Interviewer: The target is a polymerase nucleotidyl transferase domain-containing protein, with this sequence: MDQSKVEKAVREYREGLEKLFGDQLVGVTLYGSFARGEGREDSDIDVLCVLRGPFDYGEAVRRSSELTASLSLAYDVVLSRVFVSEADLKTRNLPFFMNVRREGVPA

The starting minibinder is: MSKAERAFAKFFTAFDDFLDLPDDQLYANLLHIDKIYQRLVKIVLEEEDDDDDDDDEDKELLRRFKESRTKFRKLARKVIKKLKKELQ

Here is the predicted structure of the unmutated complex.
């Protein structure tokens, strides 16, 4: 999957998430192999979905499931999503959050 | 068992069961295993934040998570390819 298709898929995903979550969506960040320029044909598109305030993780997953699956099908790729709160992203010092802060690409 | 160990067991059971499911519910079954996988993601992120875990248990947790992520990714890719062929 080439970089221009990755960018288009991530943009469409962000736009869909904006419709689902409205003002609760702070942003979408590309991370992982495509963000590092190391993506291959069989790589996932890894996205971090940042939400404002507390949320129920299972509900966020349920609300986004059809959007995620339909775009994965349309682009012939696995869209791999993780939800986090803006507060956790800013304050927690786990290797995952530190790596995303360093190398993530806002969409 | 810990919360993480139970979540891994549930994922691997669902993964093995998926291999025996009929293809006429492929999309719905993918959404189901995605939900189970995403619960595993949540639990791993919660336990990775535990400050008492700079030891071998955290390395094993991450290793098992990477294994489950790889299995899920390969399964999802195969399902997506099969669904696209059926729509042609």
């Amino acid at each position: 999957m080439d970089q221009s298709k990755v960018e288009k898929a991530v943009r469409e995903y962000r736009e869909g998430l904006e419709k689902l979550f409205g003002d609760q969506l702070v942003g979408v960040t590309l991370y992982g192999s495509f963000a590092r320029g190391e993506g291959r044909e069989d790589s996932d598109i890894d996205v971090l979905c940042v939400l404002r305030g507390p949320f129920d993780y299972g509900e966020a997953v349920r609300r986004s499931s059809e959007l995620t699956a339909s775009l994965s099908l349309a682009y012939d790729v696995v869209l791999s999503r993780v939800f986090v709160s803006e507060a956790d992203l800013k304050t927690r010092n786990l290797p995952f959050f530190m790596n995303v802060r360093r190398e993530g690409v806002p969409a | 068992m810990s919360k993480a160990e139970r979540a891994f067991a549930k994922f691997f059971t669902a993964f093995d069961d998926f291999l025996d499911l009929p293809d006429d519910q492929l999309y719905a079954n993918l959404l189901h295993i995605d939900k189970i996988y995403q619960r595993l993601v949540k639990i791993v992120l919660e336990e990775e934040d535990d400050d008492d875990d700079d030891d071998d248990e955290d390395k094993e947790l991450l290793r098992r998570f990477k294994e489950s992520r790889t299995k899920f990714r390969k399964l999802a890719r195969k399902v997506i390819k099969k669904l696209k062929k059926e729509l042609q």

Designer: Every structure and every effect on binding discussed here is a computed prediction, not a measurement.

Interviewer: What is the predicted binding consequence of p.Val41Ile, in the binder's second helix?

Designer: Reduced binding, so the starting design remains the current lead. Valine and isoleucine both rest against the target's Val82, so the contacts don't explain the drop. There may be little room for the extra carbon.

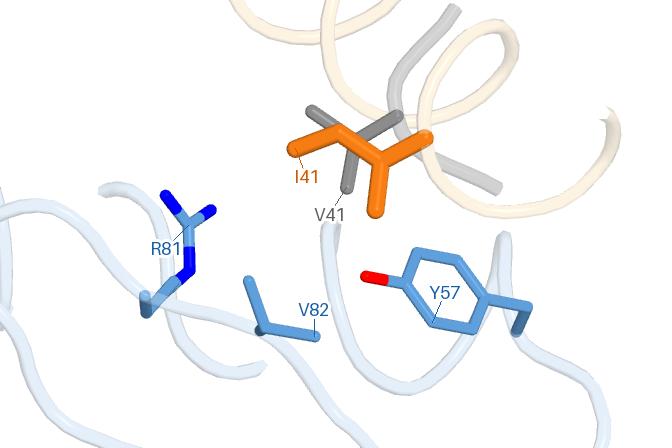
Binder p.Val41Ile, with the old side chain in gray, the new one in orange, and target Tyr57, Arg81 and Val82 in blue. Throughout, dashed lines are the polar contacts of just the one model drawn; the text goes by what most predictions agree on, which may be fewer bonds.

Interviewer: Does the binder bind better with p.Arg73Lys, in its third helix?

Designer: Yes, it's predicted to, and this becomes the current lead. Arginine forms a salt bridge with target Asp44; lysine keeps it and also pairs with target Asp46. Its compact charged tip may fit better between these carboxylates. Elsewhere, binder Leu62 gains contact with target Pro95, while binder Ile80 loses touch with target Asp76.

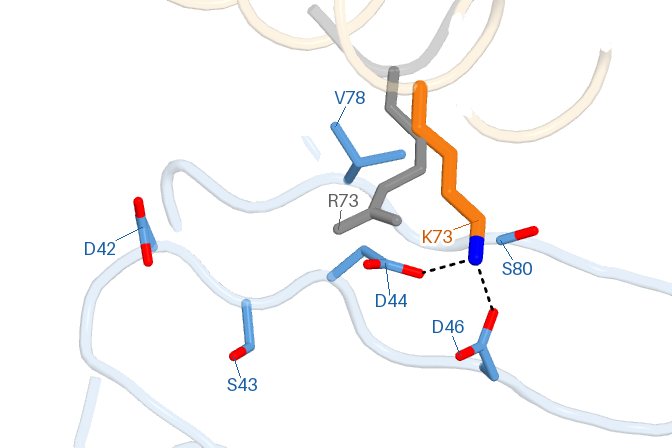
Binder p.Arg73Lys near target Asp42, Asp44 and Asp46.

Interviewer: Would p.Lys42Val, in the second helix, hurt how the binder sticks?

Designer: Yes, it's predicted to hurt a great deal, so lysine stays. Either residue lies against target Tyr57. Valine is short, branches next to the backbone and is less suited to helices, so it may cover the ring poorly or unsettle the helix.

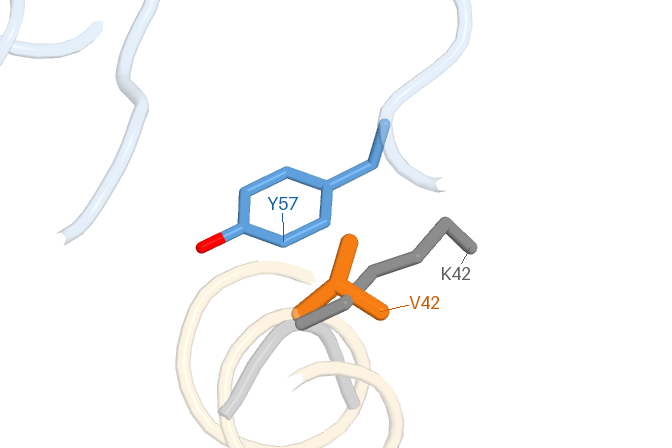
Binder p.Lys42Val beside target Tyr57.

Interviewer: Summarise the effect of p.Lys84Arg, toward the end of the third helix.

Designer: Enhanced predicted binding, making this the current lead. Lysine touches target Leu73 and Asp76 and hydrogen bonds to that leucine's backbone. Arginine keeps all this, adding a hydrogen bond to the backbone of target Ala74 and a salt bridge with Asp76. Its broad guanidinium group can serve several partners at once, which plausibly explains the gain. Binder Tyr27 also meets target Leu73, and binder Ile80 regains target Asp76.

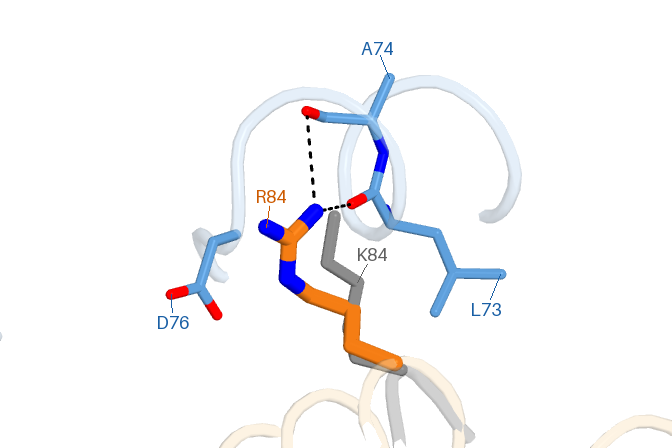
Binder p.Lys84Arg with target Leu73, Ala74 and Asp76.

Interviewer: Is binding better with p.Leu31Val, p.Lys42Arg and p.Leu45Met together, all in the second helix?

Designer: No, it's predicted to be far worse, and the candidate is dropped. Binder Leu31 grazes target Ser65, Glu66 and Ala69, whereas valine finds no lasting partner. Binder Arg42 stays against target Tyr57. Binder Met45 keeps the backbone hydrogen bond to target Arg92 but trades target Phe96 for Val82 and Phe97. Binder Tyr27 also stops leaning on target Glu66. The nonpolar fit may be disturbed, but this candidate can't single out a cause.

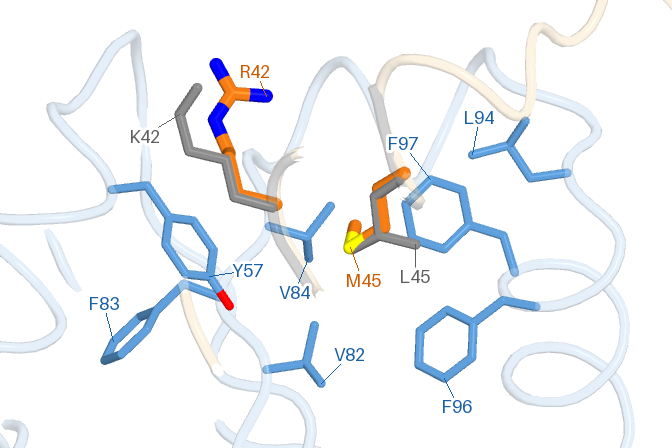
Binder p.Leu45Met and p.Lys42Arg among target Tyr57, Val82, Phe96 and Phe97.

Interviewer: Would it hurt to combine p.Glu48Gly and p.Asp49Lys, in the loop, with p.Arg69Glu, in the third helix?

Designer: No, it's expected to help, actually, and all three enter the current lead. Binder Glu48 touches target Leu94, while glycine instead makes a backbone hydrogen bond to target Arg92, perhaps because the loop bends more freely. Binder position 49 only brushes target Leu94 either way, and binder Leu45 gains target Phe97. Binder Arg69 has no regular partner, and its replacement puts a negative charge near target Asp46, which looks unfavorable. The credit belongs to the set, and not every member necessarily helps.

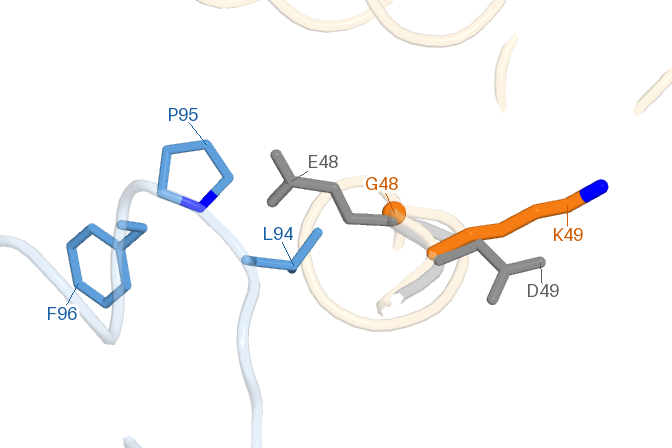
Binder p.Glu48Gly and p.Asp49Lys near target Leu94, Pro95 and Phe96.

Interviewer: What does p.Lys59Gln, in the third helix, do to binding?

Designer: Predicted binding is essentially unaltered, so the current lead stands. Neither side chain engages the target consistently, which is probably why removing the charge matters little.

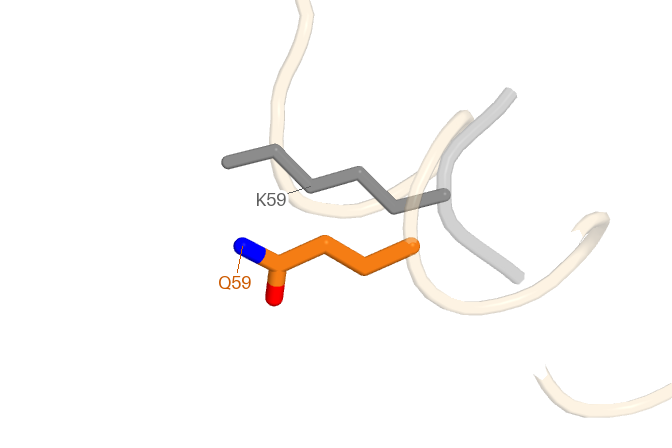
Binder p.Lys59Gln, with no target residue close enough to draw.

Interviewer: Does the binder do better with p.Leu31Val alone?

Designer: No, worse in the prediction, so leucine stays. In the current lead it sits against target Ser65, which the shorter valine hardly reaches. Binder Leu45 also loses target Phe97. Reach seems to matter at position 31, and this substitution may have contributed to the earlier combination's decline.

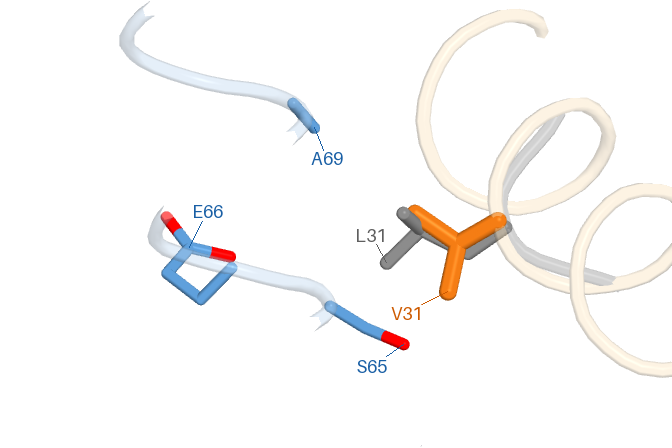
Binder p.Leu31Val opposite target Ser65, Glu66 and Ala69.

Interviewer: Would p.Lys42Glu hurt, together with p.Lys82Arg and p.Leu83Ile in the third helix?

Designer: No, the prediction shows no real effect, and none is carried forward. Binder Glu42 still meets target Tyr57, binder Ile83 still meets target Leu73, and position 82 remains without a stable partner. Binder Arg84 loses its hydrogen bond to target Ala74. Unless the substitutions offset each other, position 42 doesn't need a positive charge; the methylene groups shared by lysine and glutamate may be what suits the ring.

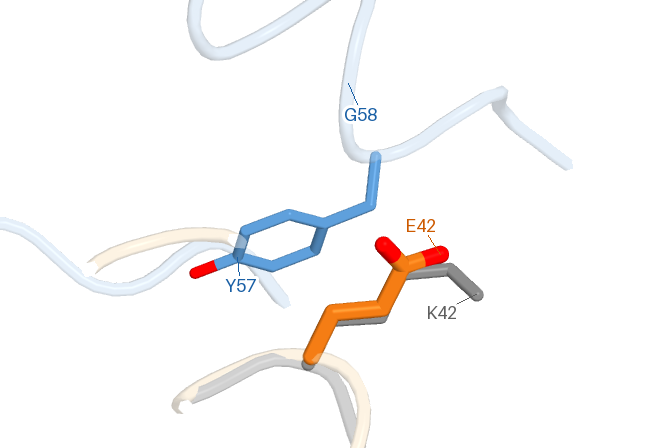
Binder p.Lys42Glu beside target Tyr57 and Gly58.

Interviewer: Summarise the consequence of combining p.Leu31Gly, p.Val41Pro and p.Leu83Ile.

Designer: Greatly reduced predicted binding, so the current lead is unchanged. The original residues contact target Ser65, Val82 and Leu73, respectively, but this candidate can't be placed reliably on the target. Glycine loosens helices, and proline interrupts their backbone hydrogen bonding, so damage to the second helix is a reasonable guess, though the individual effects aren't separable.

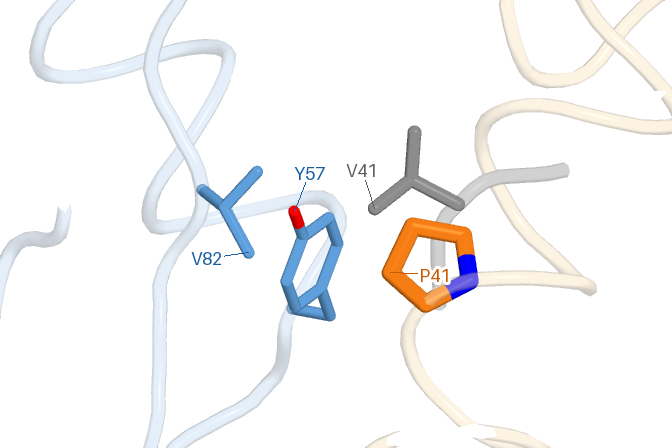
Binder p.Val41Pro with target Tyr57 and Val82.

Interviewer: Does p.Leu83Ala make it bind better?

Designer: No, modelled binding is far worse, and leucine is retained. Binder Leu83 nestles against target Leu73, while alanine scarcely reaches it. Binder Tyr27 also loses its hydrogen bond and close contact with target Glu66. Since isoleucine is tolerated in the combination with p.Lys42Glu, the likely requirement here is nonpolar bulk.

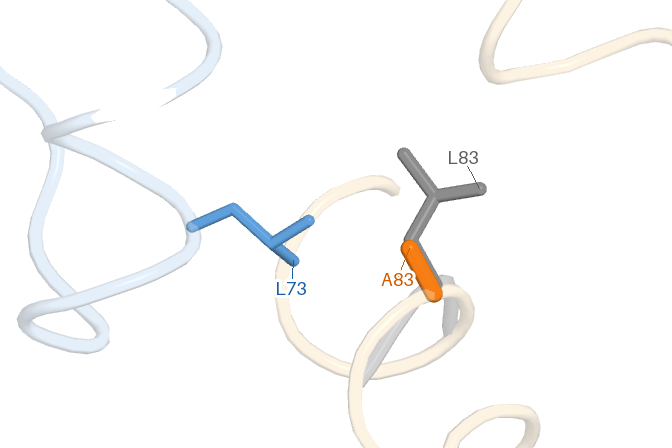
Binder p.Leu83Ala beside target Leu73.

Interviewer: Would p.Lys35Gly, in the second helix, weaken the binder's hold?

Designer: No, it's expected to make little difference, and it isn't adopted. Both residues only skim target Val61, and the helix apparently tolerates a glycine here. Binder Leu45 again loses target Phe97, which suggests that this contact alone isn't decisive.

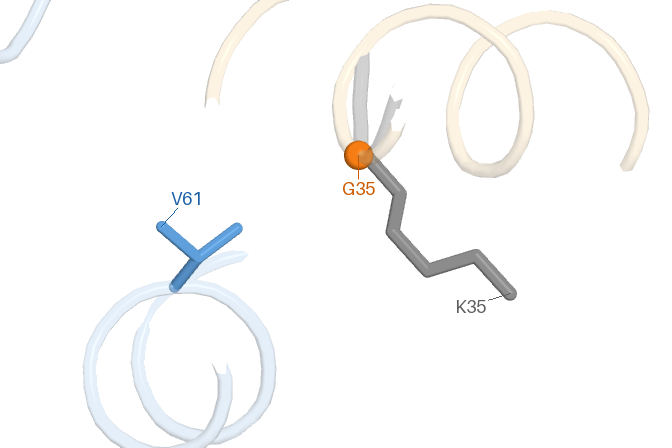
Binder p.Lys35Gly near target Val61.

Interviewer: What is the binding consequence of p.Arg84Gln?

Designer: Reduced binding is predicted, so arginine stays. Glutamine keeps the hydrogen bond to the backbone of target Leu73 and still touches target Asp76. It gives up the salt bridge, the bond to target Ala74 and the snug fit against Leu73, and binder Leu45 loses target Phe97. A shorter, neutral side chain seems to do only part of arginine's job.

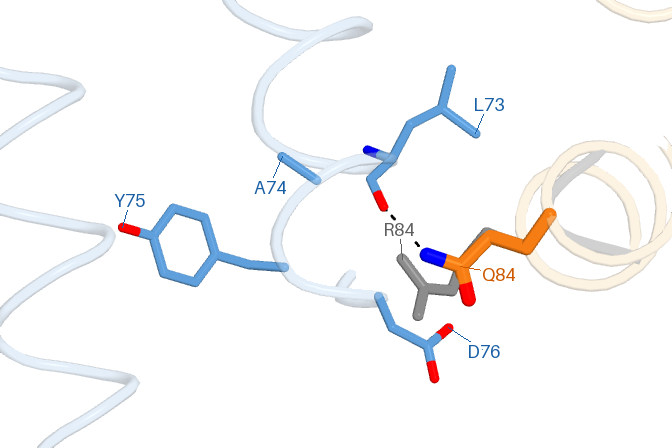
Binder p.Arg84Gln with target Leu73, Ala74, Tyr75 and Asp76.

Interviewer: Is binding better with p.Asp34Ala and p.Val41Ala in the second helix, plus p.Arg77Gln in the third?

Designer: No, it's computed to be far worse, and the candidate is set aside. In the current lead, binder Asp34 forms a salt bridge with target Arg81, binder Val41 touches target Val82, and binder Arg77 lightly brushes target Asp42 and Val78. The candidate has no dependable bound arrangement. Removing a charge pair and shrinking a nonpolar contact could both matter, but neither is isolated.

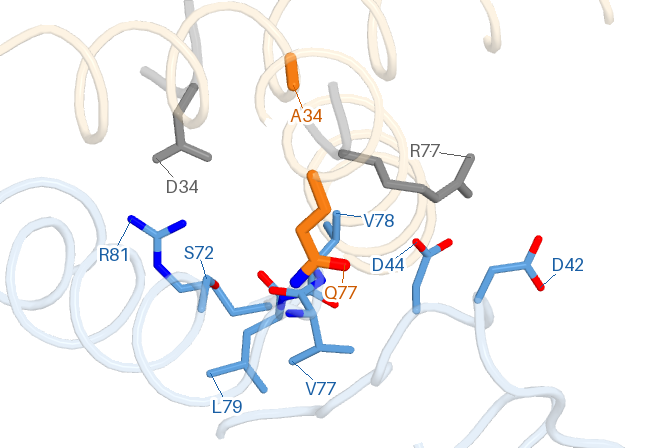
Binder p.Arg77Gln and p.Asp34Ala, laid onto the earlier design's pose, near target Asp42, Asp44, Val78 and Arg81.

Interviewer: Would p.Lys73Met hurt how it sticks?

Designer: Yes, it's predicted to hurt badly, so lysine remains. Binder Lys73 bridges target Asp44 and Asp46; with methionine, it becomes unclear where the binder sits at all. Methionine is similar in size but uncharged, which points to the positive charge as what this acidic patch needs.

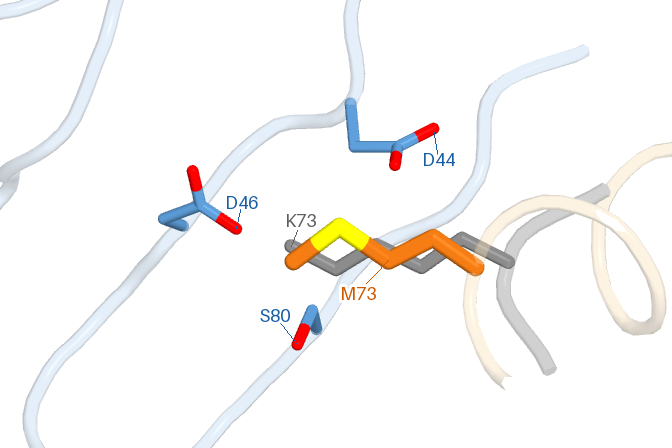
Binder p.Lys73Met facing target Asp44, Asp46 and Ser80.

Interviewer: Summarise the effect of p.Lys42Arg on its own.

Designer: Predicted binding is about the same, and the current lead stands. Arginine lies against target Tyr57 as lysine does, though binder Leu45 loses target Phe97. This fits a preference for a flexible stem at position 42, and suggests that arginine alone doesn't explain the large drop when it accompanies p.Leu31Val and p.Leu45Met.

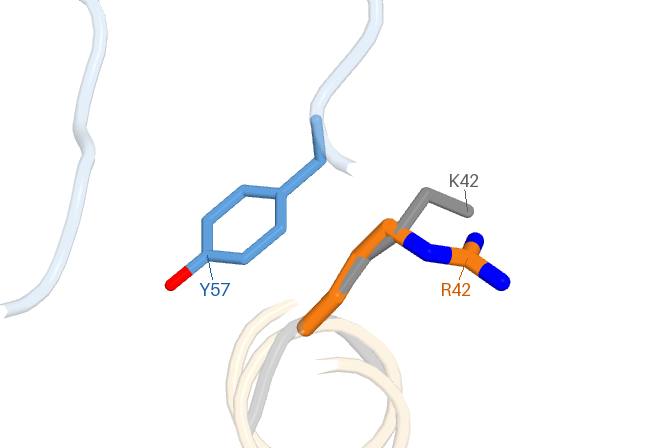
Binder p.Lys42Arg beside target Tyr57.

Interviewer: Which design comes out best overall?

Designer: The one carrying p.Glu48Gly, p.Asp49Lys, p.Arg69Glu, p.Arg73Lys and p.Lys84Arg. It is predicted to bind far better than the start, with a confidently modelled interface. Its sequence is: MSKAERAFAKFFTAFDDFLDLPDDQLYANLLHIDKIYQRLVKIVLEEGKDDDDDDDEDKELLRRFKESETKFKKLARKVIKKLRKELQ

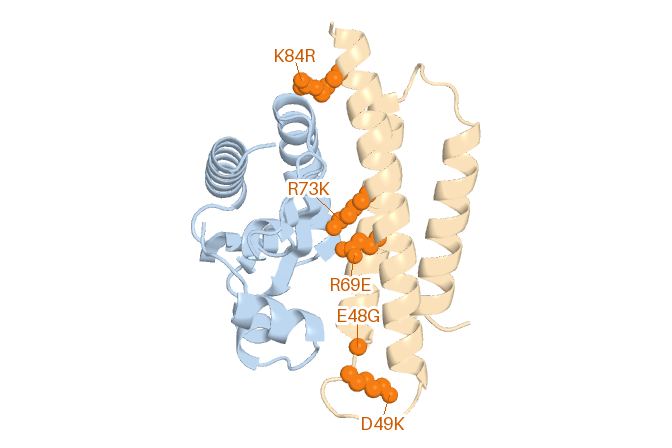
The whole final complex, with the target in pale blue, the binder in pale orange and side chains that differ from the start as orange spheres.

Interviewer: What does this target want from a binder?

Designer: Along the binder's third helix, the predictions favor particular positive side chains: lysine at 73 for target Asp44 and Asp46, and arginine at 84 for target Asp76 and the nearby backbone. They also favor a bulky nonpolar residue at 83 against target Leu73. Binder Ala76 and Ile80 cover target Val78, and binder Lys81 pairs with target Asp76, though no candidate varies them.

Along the second helix, they favor leucine at 31 against target Ser65, valine at 41 against target Val82, and a long, flexible side chain at 42 against target Tyr57. Binder Tyr27 and Gln38 supply hydrogen bonds, binder Asp34 pairs with target Arg81, and binder Leu45 meets target Phe96 and Phe97. In the loop, binder Gly48 and Asp50 engage target Arg92. The separate value of these supporting residues is untested.

The predictions argue against removing the charge at binder 73 or 84, shortening 31 or 83, enlarging 41 to isoleucine, or putting valine at 42. They also disfavor the combinations that put proline into the second helix or strip back Asp34 and Val41 together.